# Side-chain substitutions in an antibody Fv modelled against a YlbF family regulator

A tyrosine near the C terminus of the target, a YlbF family regulator from the Terrabacteria group, marked one end of the binding site. It followed a cluster of acidic residues on a helical surface, and both VH and VL of the starting Fv reached it. All structures and binding outcomes described here were predicted by computation, and none was measured.

Target sequence: MNKVEIALNALTTELANDKRVVEFKKVKALIESDAYLKNAEARLKELQRLMTQNAFNEEKHNEYKREYLRLKNNYETHPYLINYNSLLSEIEDLLYSLKTVIE

Starting Fv: VH: EVQLVESGGGLVQPGGSLRLSCSASGFTFSDHRMHWVRQVPGKGLVWISFTAAKLPVAAYADSVRGRFIISRDNAKNTLYLEMNNLRGEDTAVYYCAREKNGVLDWGQGTLVTVSS VL: DIQLTQSPDSLAVSLGERATINCKSSQSLYREIFLSSALNWYQQRPGQPPRLLIHWATMLHSGVPDRFSGSGFGTDFTLTITSLQAEDVAIYYCQQGYGIKFTFGQGTKLEIK

Residues are numbered sequentially along each chain. Each variant was built on and compared with the reference, meaning the best design up to that point.

## VL R31->D, S36->T and I100->R

The variant combining VL R31->D, S36->T and I100->R was predicted to bind far worse than the starting design. Originally, VL R31 formed a salt bridge with target E92, VL S36 hydrogen-bonded to target K72, and VL I100 lay against target Y96. The variant could not be placed reliably on the target. An aspartate facing E92 would plausibly be repelled, but the three effects could not be separated.

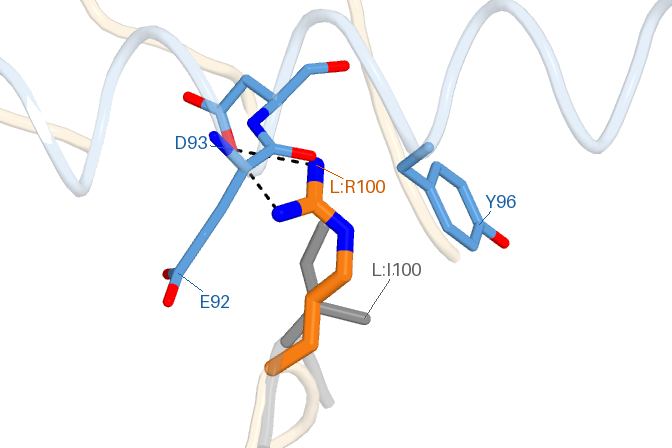
VL I100->R is shown near target E92, D93 and Y96, with the old side chain gray, the new one orange and target residues blue. Only one of the repeated predictions is pictured each time, with dashes for its possible hydrogen bonds; only those that persist from model to model count as bonds in the text.

## VH R33->N

On its own, VH R33->N scored far below the reference. This CDR-H1 arginine had formed salt bridges with target E92 and D93 and a hydrogen bond to the backbone of target S89. With asparagine, no dependable binding geometry emerged, probably because a short, neutral amide offers neither the reach nor the charge to engage the acidic pair.

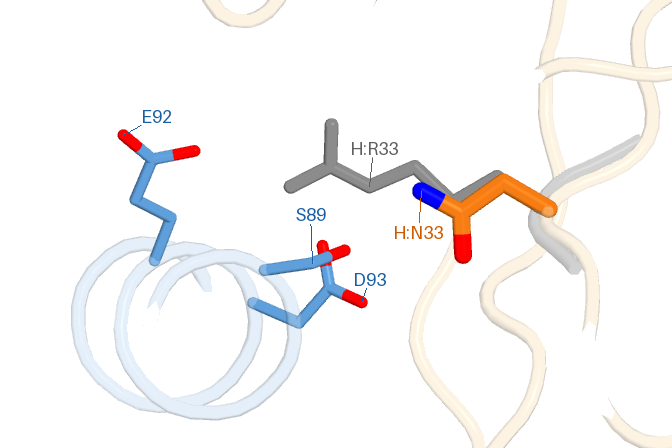
VH R33->N is shown near target S89, E92 and D93, with the variant overlaid on the earlier design's pose.

## VL I33->A

VL I33->A was predicted to be advantageous and became the reference. In CDR-L1, the isoleucine had contacted target I31 and Y84 and made a backbone hydrogen bond to target Y75. Alanine retained only the Y84 contact. Nearby, VL E32 gained a salt bridge with target K45, VL L35 also reached K45, and VL F34 exchanged target L81 for L88, while VH N101 lost its hold on target N85. The smaller side chain may have let the loop settle more favorably.

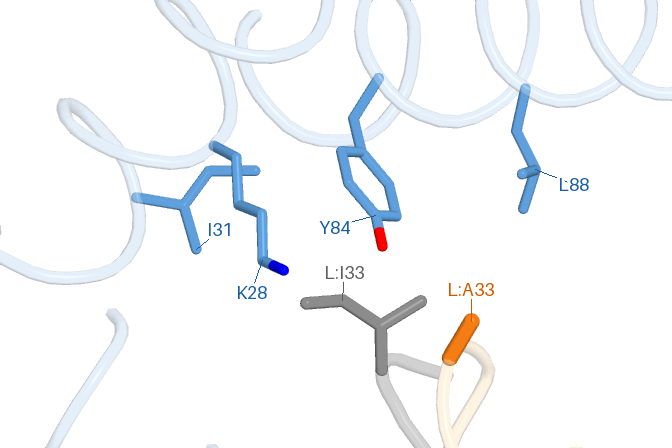
VL I33->A is shown with target K28, I31, Y84 and L88.

## VL R31->E, E32->L and T58->N

Together, VL R31->E, E32->L and T58->N were predicted to be severely damaging. They removed the side chains that bridged to target E92 (VL R31) and K45 (VL E32), although E32 had also sat close to the like-charged target E41. VL T58 had only grazed target Y68 and L69. The modelled complex was too uncertain to assign new contacts. Charge reversal opposite E92 was again a plausible cause, though not an isolated one.

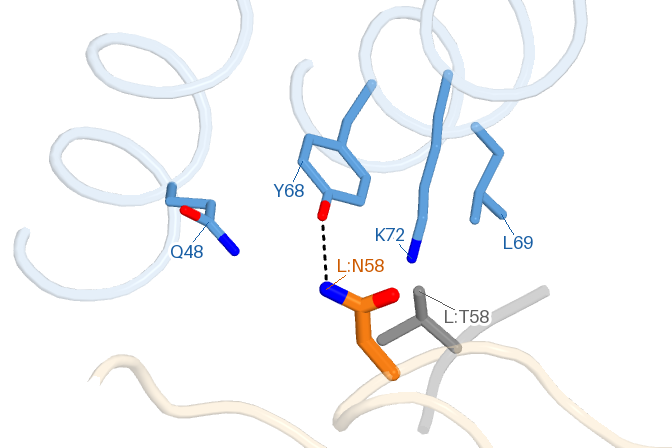
VL T58->N is shown with target Q48, Y68, L69 and K72.

## VH L55->Y with VL A33->G and F34->I

Predicted binding was much worse with VH L55->Y, VL A33->G and VL F34->I. The tyrosine kept the leucine's contacts with target D93 and L94, reached E90 and hydrogen-bonded to R20. Glycine, however, only brushed target Y84, where alanine had packed. VL I34 contacted target Y84 and made a backbone hydrogen bond to Y75, replacing the phenylalanine's interactions with K72, N85 and L88. The salt bridge from VL E32 to target K45 also disappeared. Disruption of CDR-L1 may have outweighed the added VH contacts.

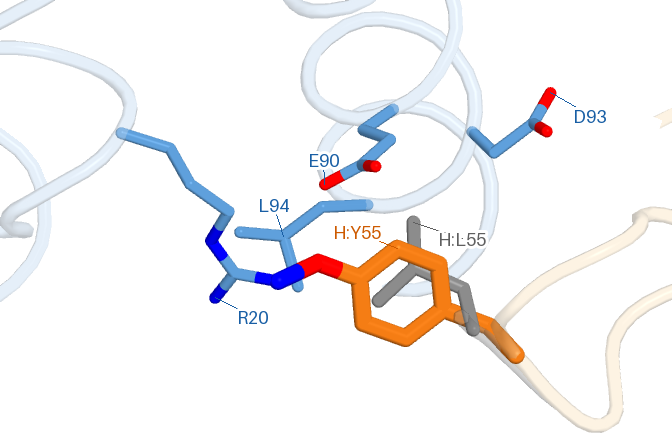
VH L55->Y is shown with target R20, E90, D93 and L94.

## VL T58->E

The substitution VL T58->E scored above the reference and was carried forward. Like the threonine, this CDR-L2 glutamate made only marginal contact with target Y68 and L69, now extending to M51. These contacts did not explain the gain.

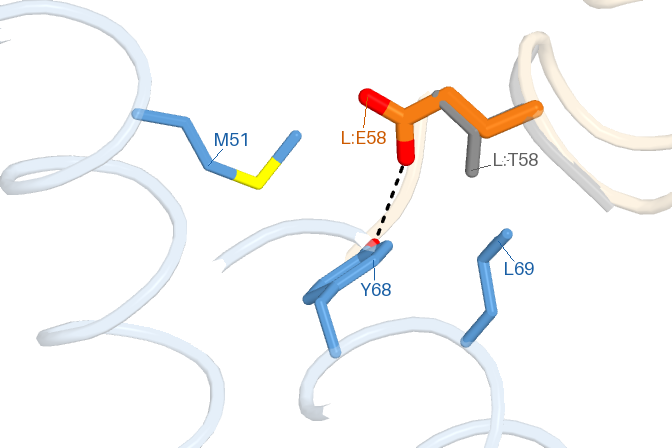
VL T58->E is shown with target M51, Y68 and L69.

## VL K101->L

VL K101->L left predicted binding about the same and was not retained. Lysine and leucine both skimmed target Y96 from CDR-L3, suggesting that the charge at this peripheral position mattered little.

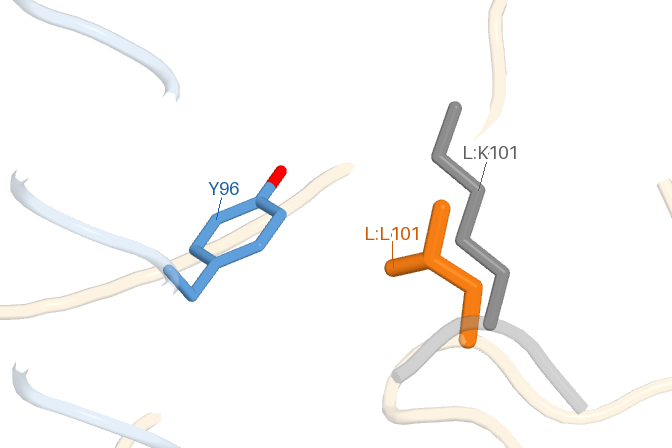
VL K101->L is shown beside target Y96.

## VL F34->R

The variant with VL F34->R scored level with the reference, which stayed in place. Arginine preserved the backbone hydrogen bond to target K72 and the contact with N85, but gave up packing against L88 and formed a salt bridge with E76. The new ion pair may simply have offset the lost hydrophobic contact.

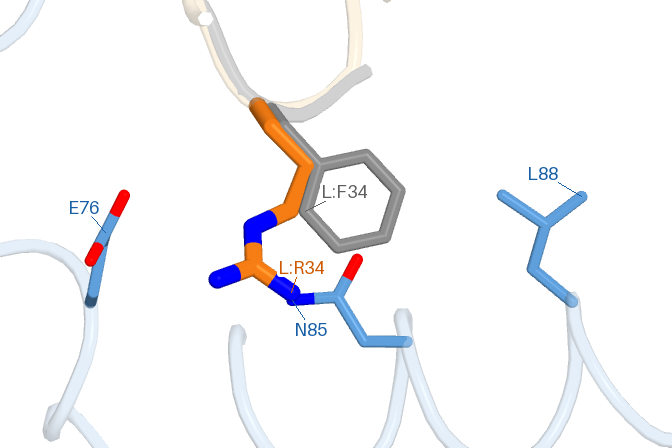
VL F34->R is shown with target E76, N85 and L88.

## VL F34->R, A38->L and G99->S

Combining VL F34->R with A38->L and G99->S was predicted to improve binding, and all three entered the reference. This time the arginine formed a salt bridge with target E92, hydrogen-bonded to S89 and to the side chain and backbone of N85, and kept the phenylalanine's contact with L88. VH K54 gained a salt bridge with target E90 and VH N101 a hydrogen bond to S89, while VL A33 ceased to pack against Y84.

VL positions 38 and 99 made no persistent target contact before or after. Since F34->R alone had been neutral, one or both of the accompanying substitutions may have shaped the loops to direct the arginine toward E92.

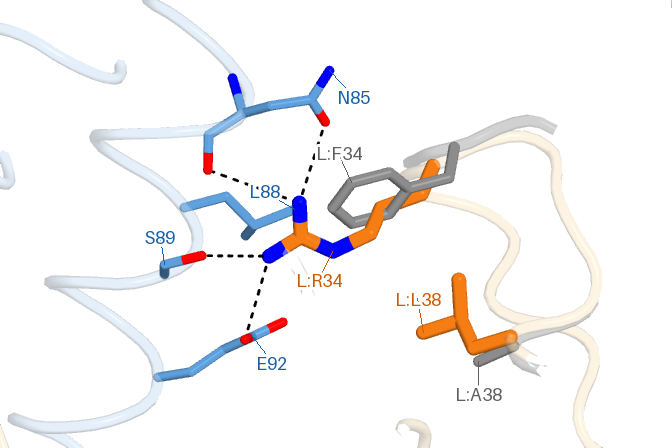
VL F34->R and A38->L are shown with target N85, L88, S89 and E92.

## VH K54->N with VL L35->G and E58->S

A variant carrying VH K54->N, VL L35->G and VL E58->S scored far below the new reference. In that reference, VH K54 paired with target E90, and VL L35 lay against target E41, K45 and Y75 with a backbone hydrogen bond to Q48. VL E58 by then packed against and hydrogen-bonded to target Y68. Shortening all three side chains left no credible docked arrangement. Loss of the leucine's broad contact could have contributed, but it was not tested alone.

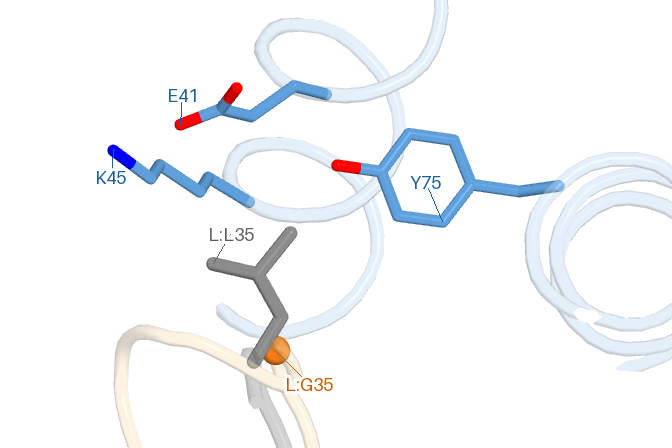
VL L35->G is shown near target E41, K45 and Y75, with the variant overlaid on the earlier design's pose.

## VL W56->L

With VL W56->L, the Fv was predicted to bind worse. Leucine still contacted target E76 from CDR-L2, as tryptophan had. The losses lay elsewhere: the VH K54 salt bridge to target E90, the VH N101 hydrogen bond to target S89, and the bond from VL R34 to the target N85 backbone. The large indole may have supported the arrangement of neighboring loops.

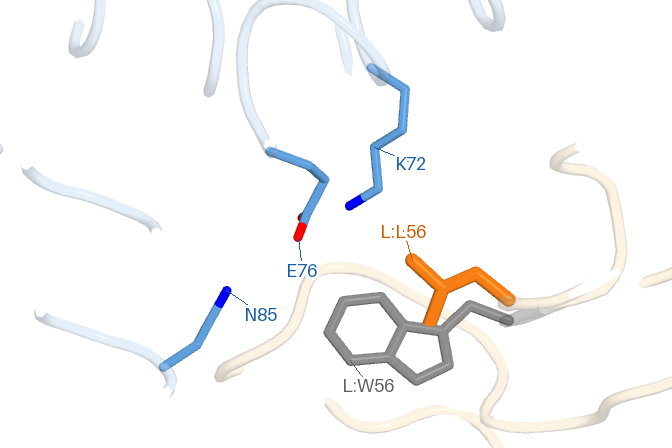
VL W56->L is shown with target K72, E76 and N85.

## VH K54->S

VH K54->S was predicted to be tolerated, without displacing the reference. Serine lost the salt bridge to target E90 and only lightly touched target R20. This CDR-H2 ion pair therefore appeared dispensable, and its loss alone was unlikely to explain the earlier declines.

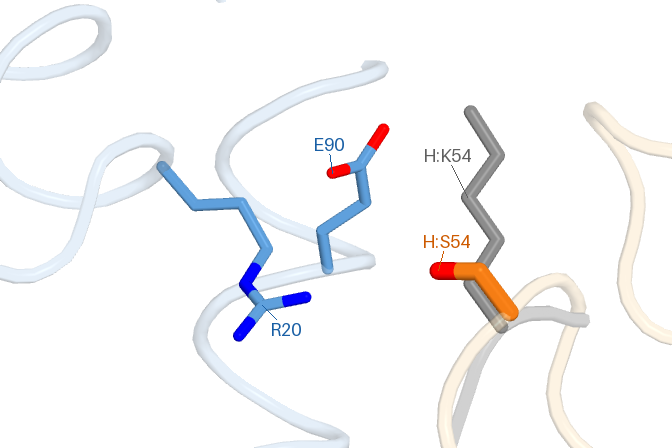
VH K54->S is shown with target R20 and E90.

## VH F50->L

Little changed in predicted binding after VH F50->L, and the reference was kept. The CDR-H2 phenylalanine had made glancing contact with target D93, whereas leucine made no lasting contact. The ring apparently contributed little to the interface.

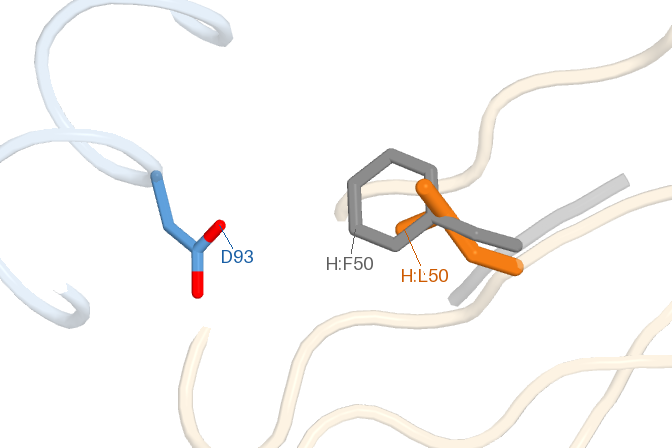
VH F50->L is shown near target D93.

## VL A33->K

Introducing VL A33->K was predicted to be highly damaging. The alanine in this reference made a backbone hydrogen bond to target Y84. Lysine packed against Y84 instead and brought its positive charge close to target K28. VL R34 gained a backbone hydrogen bond to target K72, while VH R33 lost its packing against target D93 and VH N101 its bond to S89. Repulsion and added length may together have shifted the loop and disturbed the wider interface.

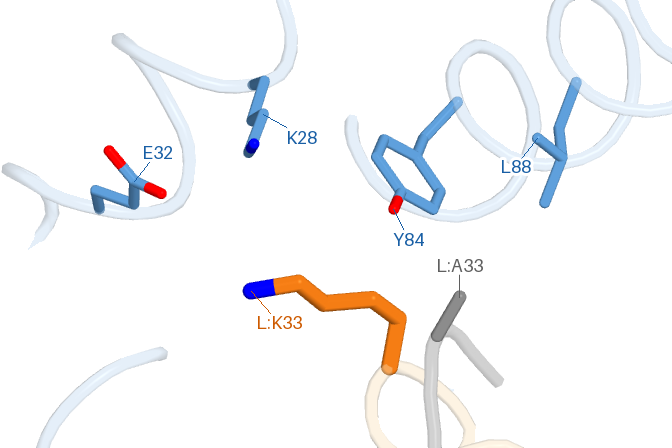
VL A33->K is shown with target K28, E32, Y84 and L88.

## VH R33->L

The VH R33->L variant was predicted to bind far worse. Leucine still lay against target D93 but could not reproduce the salt bridges to E92 and D93 or the hydrogen bond to the S89 backbone. VH A52 and L55 also lost contact with D93, although VH F50 gained packing against target Y96. Taken with the asparagine result, this suggested that the position needed arginine's charge and reach.

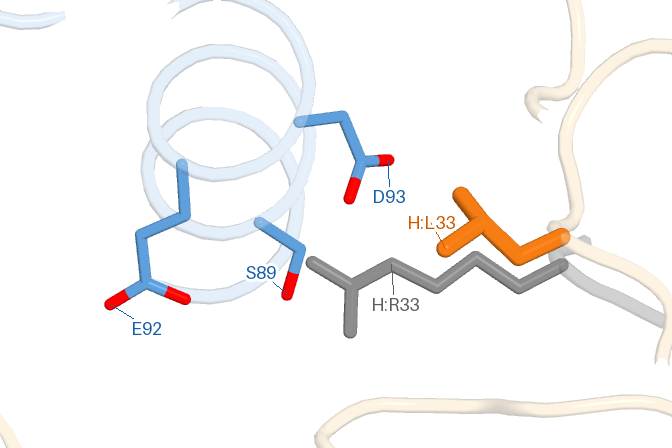
VH R33->L is shown with target S89, E92 and D93.

## VL I100->F

VL I100->F scored below the reference. Phenylalanine maintained the isoleucine's packing against target Y96 and added contact with E92, so no lost interaction explained the decline. The ring may have crowded a carboxylate already engaged by the binder's arginines.

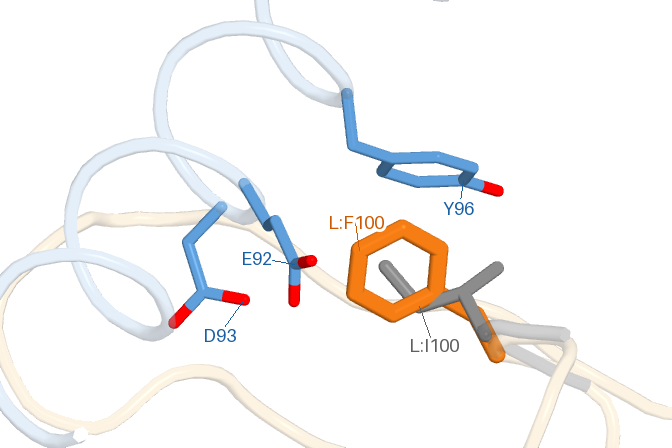
VL I100->F is shown with target E92, D93 and Y96.

## VL A33->V

Predicted binding was essentially unchanged by VL A33->V, which was not carried forward. Valine kept the backbone hydrogen bond to target Y84 and added contact with L88. Meanwhile, VL R31 lost its salt bridge with target E92, and VL R34 its bond to the target N85 backbone. These changes may have balanced, leaving a small hydrophobic side chain about as suitable as alanine.

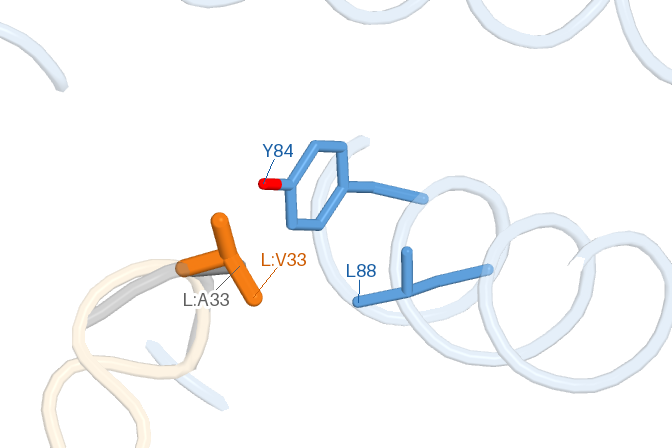
VL A33->V is shown with target Y84 and L88.

## The resulting design

The best design carried VL I33->A, F34->R, A38->L, T58->E and G99->S, with VH unchanged. It was predicted to bind far better than the starting Fv, and its interface was modelled with confidence.

Final Fv: VH: EVQLVESGGGLVQPGGSLRLSCSASGFTFSDHRMHWVRQVPGKGLVWISFTAAKLPVAAYADSVRGRFIISRDNAKNTLYLEMNNLRGEDTAVYYCAREKNGVLDWGQGTLVTVSS VL: DIQLTQSPDSLAVSLGERATINCKSSQSLYREARLSSLLNWYQQRPGQPPRLLIHWAEMLHSGVPDRFSGSGFGTDFTLTITSLQAEDVAIYYCQQGYSIKFTFGQGTKLEIK

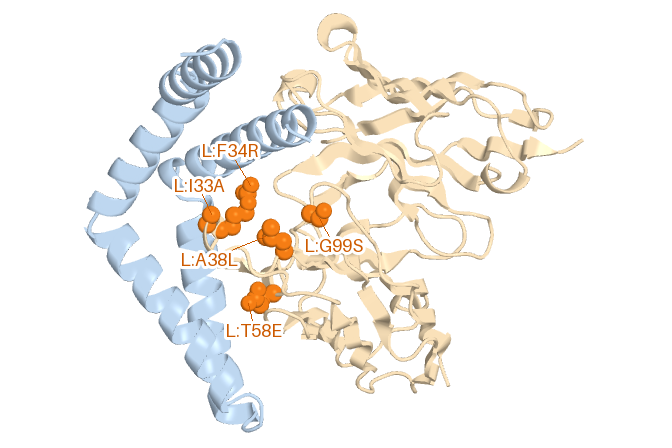
The whole final complex is shown with the target pale blue, the binder pale orange and the side chains that differ from the start as orange spheres.

## What the target favored in a binder

The predictions favored arginines around target E92 and D93. VH R33 had the clearest support, since both polar and hydrophobic replacements were severely damaging. VL R31 and R34 also paired with E92, but R34 was advantageous only in combination with VL L38 and S99. Acidic residues at VL 31 appeared only in poorly scoring combinations and were best avoided. The salt bridge from VH K54 to target E90 was optional.

Near target Y84, the predictions favored a small, uncharged residue at VL 33, either alanine or valine. Isoleucine was less suitable, and lysine, which approached target K28, was strongly disfavored. Isoleucine was preferred to phenylalanine at VL 100 against target Y96, tryptophan to leucine at VL 56 beside target E76, and glutamate to threonine at VL 58 beside target Y68. VL L35 covered target E41, K45 and Y75, though its individual contribution remained uncertain. The peripheral positions VH 50 and VL 101 accepted leucine without predicted benefit.

Overall, the modelled interface favored positive charge directed at the acidic pair, with closely fitted side chains around it. Additional contacts alone did not ensure better predicted binding.